# Side-chain swaps in a minibinder for a cation transporter

The target is a cation transporter, or possibly one domain of it.

Target sequence: MLENFFRTTYLIFNQIKVVHSIPGRLRLFVPNLSNVPEELKKYDDEVKKFILSKKGIKSVEYSYITNKILLYYDPNLISEKEILEWMNKVWKTVINHPELYQNKSLKEIEDNLEVFYDLIKKL

Starting binder sequence: SEEIKQWLRLMKATVGFMRAPLDAVARRFGETPDMRRVRRLFDDTLRLADRGIAGSEAGFDAANEKFSQAHNLLKAIVEEAERQ

All structures and binding effects described here are predicted by computer, and none has been measured in a laboratory.

Variant 1. What happens when the starting binder, our first reference, takes L10F and D61L together? Result: The pair is predicted to be damaging. In the reference, L10 on binder helix 1 rests against target F13, and D61 on helix 3 forms a salt bridge with target K68. The variant has no reliable binding pose. Lost charge pairing or a poorly fitting ring could be responsible, but the effects cannot be separated.

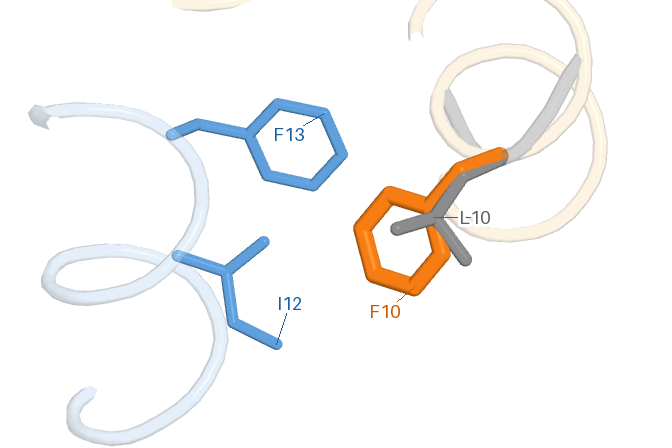
L10F overlaid on the reference pose near target I12 and F13, with the old side chain gray, the new one orange and target residues blue. In every panel, a dashed line is a polar contact in that particular model; only those that persist from model to model count as bonds in the text.

Variant 2. How does W7R on helix 1 fare? Result: This swap is predicted to be damaging. The binder's tryptophan lies against target I12, F13 and K17, and with arginine the binder cannot be placed confidently. A broad ring probably suits this patch better than a positive charge beside the target's lysine.

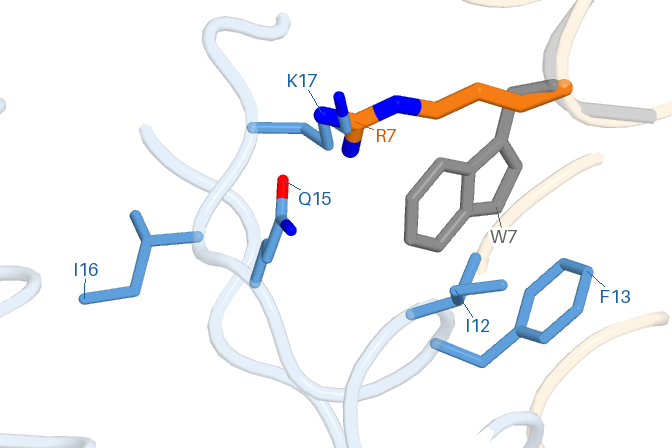
W7R overlaid on the reference pose, with target I12, F13, Q15, I16 and K17.

Variant 3. What do F67D and L74Y do on helix 3? Result: Together they are predicted to be damaging. Binder F67 touches target T9 and F13, while binder L74 meets target F6. No dependable pose emerges for the variant. Aspartate may be costly to bury and tyrosine may crowd its neighbor, though neither swap is tested alone.

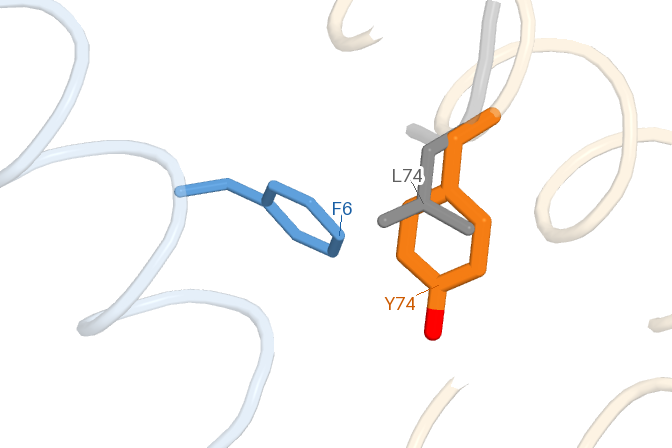
L74Y superimposed on the reference pose beside target F6.

Variant 4. What about E3L, near the start of helix 1? Result: Leucine here is predicted to be damaging. Binder E3 makes a salt bridge with target K17. An uncharged side chain cannot keep that pairing, which may be why the variant's placement is uncertain.

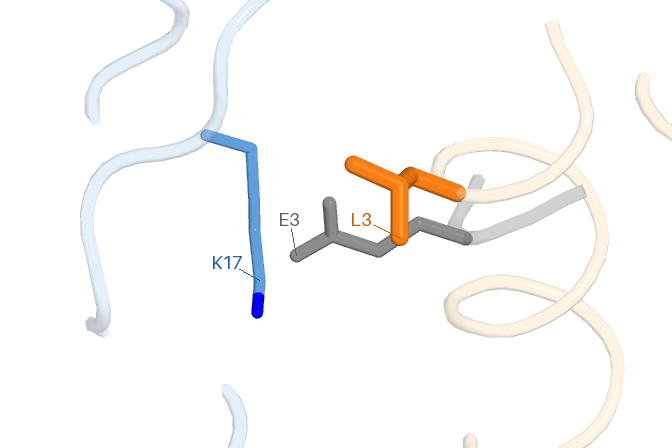
E3L next to target K17.

Variant 5. How does helix 3 respond to H71F? Result: The swap is predicted to be advantageous, and this variant becomes the reference. The binder's histidine touches target F6 and T9 and hydrogen-bonds to the F6 backbone. Phenylalanine gives up the bond, keeps both neighbors and also reaches target Y10, suggesting that a nonpolar ring suits this aromatic stretch of helix. Elsewhere, binder W7 trades target I12 for P31.

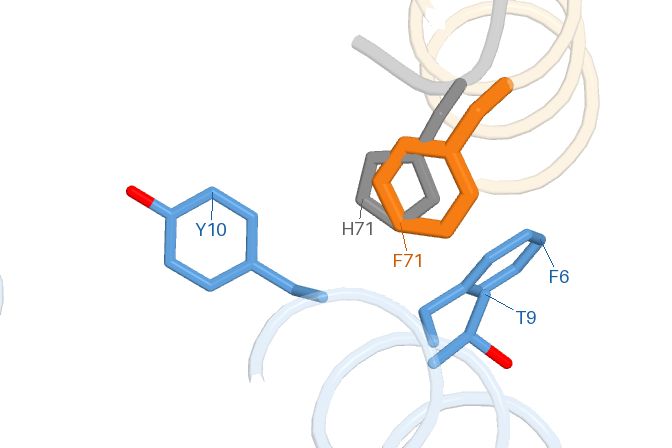
H71F among target F6, T9 and Y10.

Variant 6. What follows from combining F60M and K75Y on helix 3? Result: The combination is predicted to be severely damaging. Binder F60 sits against F29 on a target strand, and binder K75 lies along target F6. The variant lacks a trustworthy pose, so its contacts cannot tell us which swap matters more.

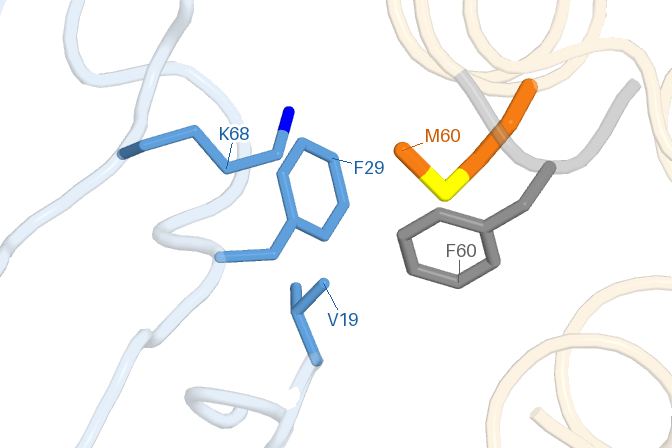
F60M with target V19, F29 and K68.

Variant 7. What does W7R do now that the binder carries F71? Result: It is predicted to be strongly damaging. In this reference, the tryptophan spans target F13, K17 and P31, and arginine again leaves the pose unresolved. The added packing on helix 3 apparently cannot make up for losing this ring.

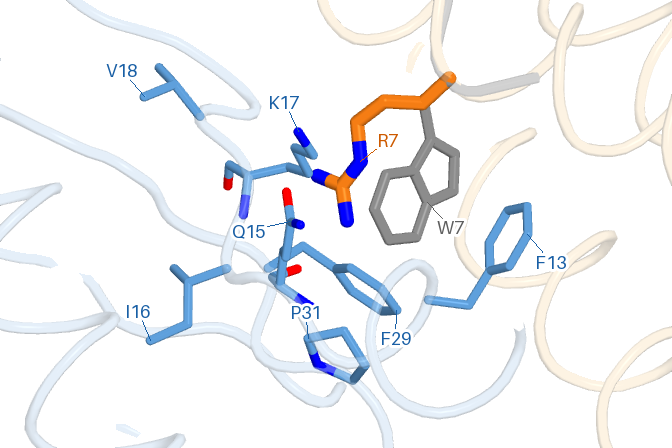
W7R laid onto the reference pose, with target residues including F13, K17, F29 and P31.

Variant 8. Does shortening an acidic side chain with E3D matter? Result: The change is predicted to be advantageous and is carried forward. Aspartate loses glutamate's packing against target K17 but keeps the salt bridge and adds a hydrogen bond to the backbone of target V18. Binder S1 also bonds to that backbone, and binder W7 reaches target F29, while binder S68 loses its bond to target N32. The shorter acid may let the tip of helix 1 settle against the target strand.

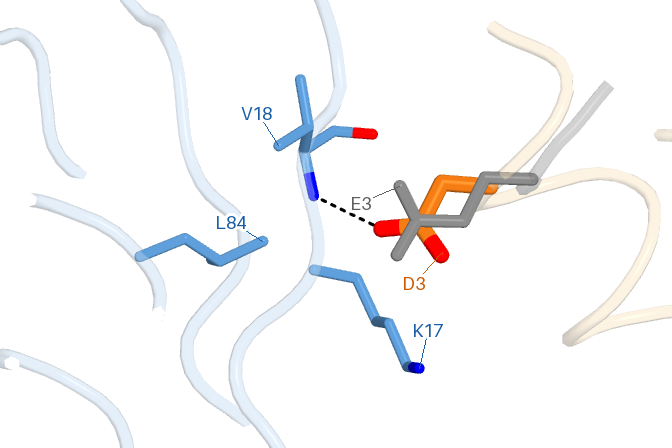
E3D with target K17, V18 and L84.

Variant 9. What comes of pairing L10R with F60Y? Result: This pair is predicted to be advantageous, and both swaps enter the reference. Binder R10 touches target I12 as well as F13, and binder Y60 adds target K68 to the existing contact with F29. Elsewhere, binder S1 meets target V19, binder F67 meets target T9, and binder N64 hydrogen-bonds to target N32. Both new side chains combine a packing surface with a polar tip, but this comparison cannot divide the credit.

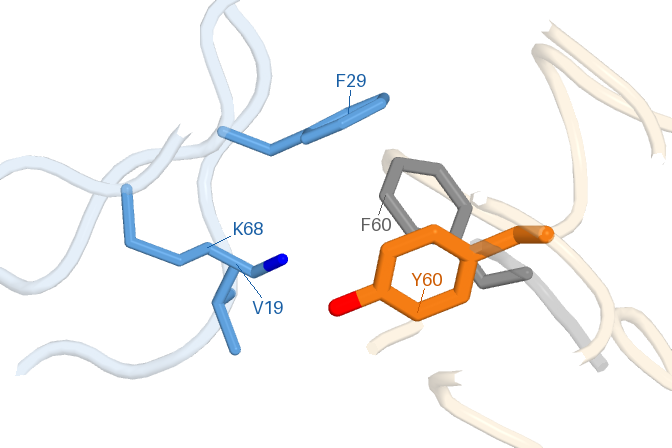
F60Y beside target V19, F29 and K68.

Variant 10. What if R10L restores leucine while binder Y60 stays? Result: The reversal is predicted to be damaging, so arginine remains. Leucine keeps target F13 but loses I12, and binder F17 loses contact with target F5. This isolates a contribution from arginine, perhaps through its reach or its charge.

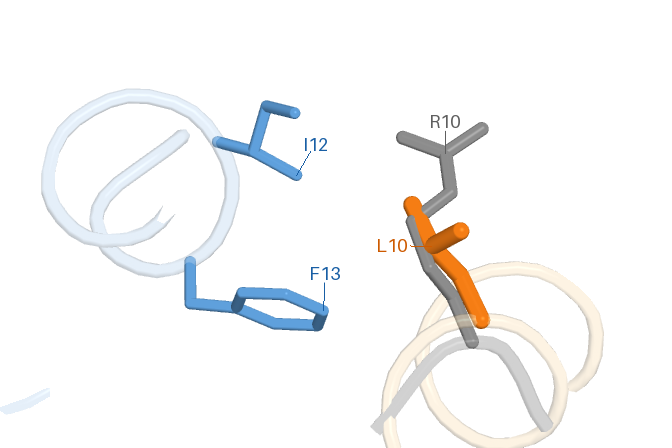
R10L near target I12 and F13.

Variant 11. How does the longer polar side chain of S68Q fare on helix 3? Result: Glutamine is predicted to be advantageous and joins the reference. Serine's hydrogen bond to target N32, which comes and goes between models, gives way to one with target N14. Binder W7 gains a bond to the backbone of target F13, and binder N64 switches its bond from target N32 to the P31 backbone. These bonds may outweigh binder F67's lost contact with target T9.

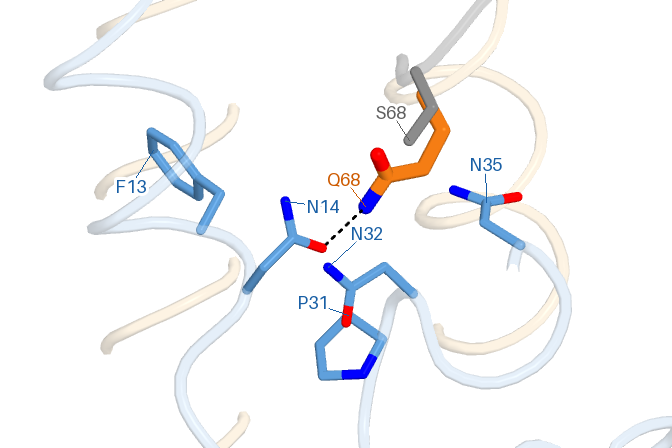
S68Q with target F13, N14, P31, N32 and N35.

Variant 12. What is the effect of F17L on helix 1? Result: It is predicted to be tolerated, and the reference is unchanged. Although binder F17 touches target F5 in the starting design, it has no consistent contact in this reference. Leucine has none either, which likely explains the similar outcome.

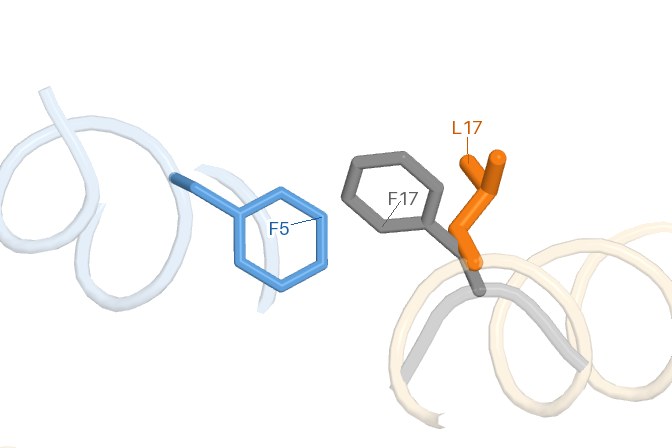
Binder F17L shown with target F5.

Variant 13. What happens with F71N on helix 3? Result: Asparagine is predicted to be highly damaging. Where the binder's phenylalanine nestles against target F6, T9 and Y10, the small amide only grazes F6 and T9. Binder V78 also loses target F6, although binder F67 regains target T9. With histidine also ranking below phenylalanine, this site appears to favor a large nonpolar ring.

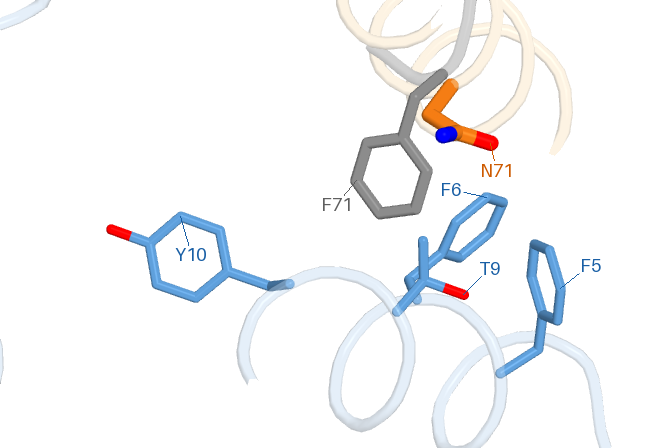
F71N among target F5, F6, T9 and Y10.

Variant 14. Does adding a charge to the binder with F17K make a difference? Result: The swap is predicted to be neutral and is not kept. Neither side chain holds a lasting target contact, so the lysine's charge can probably stay in water.

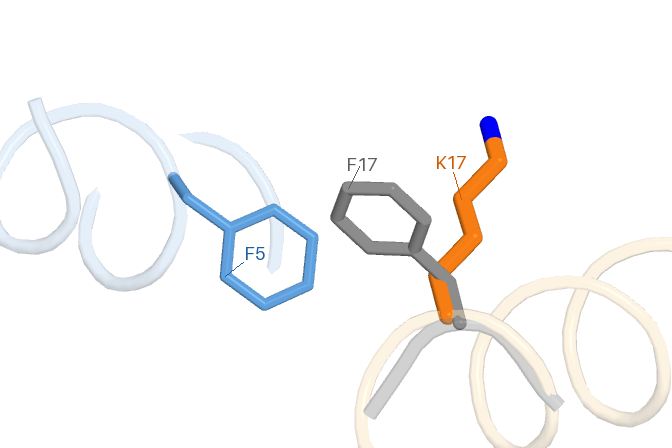
Binder F17K shown with target F5.

Variant 15. How does the binder respond to R10W? Result: Tryptophan here is predicted to be very damaging. Arginine fits against target I12 and F13, whereas the variant has no convincing pose. The rigid double ring may be too bulky for the site, and it also removes a positive charge.

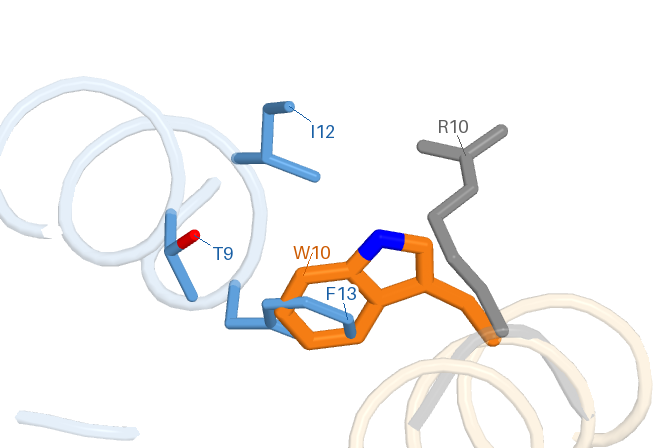
R10W overlaid on the reference pose near target T9, I12 and F13.

Variant 16. What does W7M, from one hydrophobic residue to another, do? Result: It is predicted to be severely damaging. Binder W7 now contacts target F13, K17, F29 and P31 and hydrogen-bonds to the F13 backbone. Methionine has neither the broad face nor the ring NH, and no reliable pose is found. Hydrophobic character alone seems insufficient here.

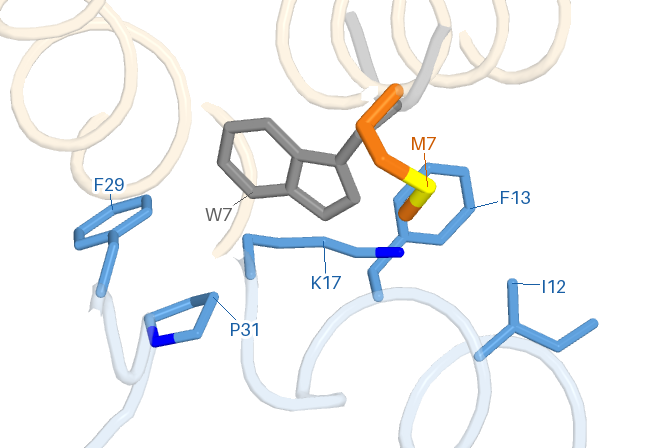
W7M laid onto the reference pose with target I12, F13, K17, F29 and P31.

Variant 17. What about exchanging positive side chains with R10K? Result: Lysine is predicted to be tolerated, and the reference keeps arginine. Lysine touches target F13 but not I12, just as the less favorable leucine does. Those contacts therefore do not explain the difference, and a flexible, positively charged side chain may be what counts.

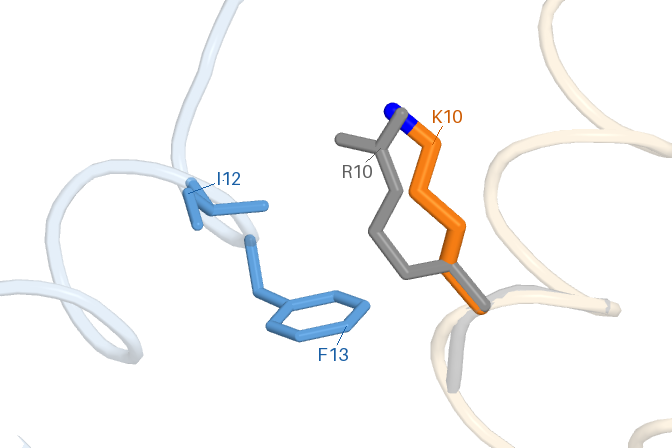
R10K beside target I12 and F13.

Variant 18. How does F17M affect the binder? Result: Methionine is predicted to be neutral, leaving the reference as it is. Like phenylalanine, it makes no persistent contact with the target, consistent with a position at the margin of the interface.

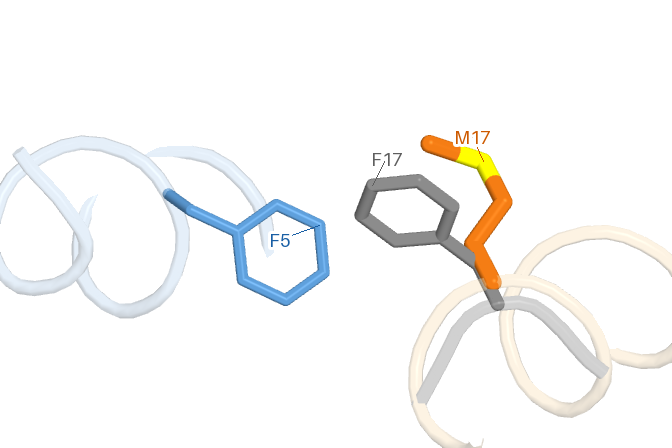
Binder F17M shown with target F5.

The best design overall is variant 11, which carries E3D, L10R, F60Y, S68Q and H71F and is predicted to be far better than the start.

Final binder sequence: SEDIKQWLRRMKATVGFMRAPLDAVARRFGETPDMRRVRRLFDDTLRLADRGIAGSEAGYDAANEKFQQAFNLLKAIVEEAERQ

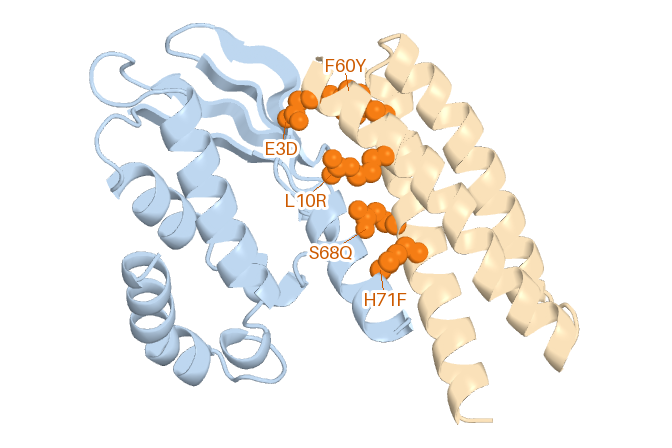
The final complex, with the target pale blue, the binder pale orange and side chains that differ from the start as orange spheres.

What does this target want from a binder? The predictions favor large aromatic side chains at two binder positions: W7 across target F13, K17, F29 and P31, and F71 against target F6, T9 and Y10. Around them, binder M11, T14 and F67 cover target F13, while binder L74, K75 and V78 cover target F6. Binder Y60 lies against target F29 and K68, though its own contribution is not isolated.

Beside this packing, the predictions favor polar side chains of suitable length and charge. On the binder, these are aspartate at 3 for target K17 and the V18 backbone, glutamine at 68 for target N14, and arginine or lysine at 10 beside target F13. Binder E57 and D61 supply modelled salt bridges to target K68, with E57 also reaching target R27. Binder position 17 accepts leucine, lysine or methionine with little predicted effect.

The predictions argue against replacing binder W7 with arginine or methionine, and against asparagine at 71, leucine at 3, and leucine or tryptophan at 10. The pairs L10F with D61L, F67D with L74Y, and F60M with K75Y are also disfavored, although the blame within each pair is unresolved.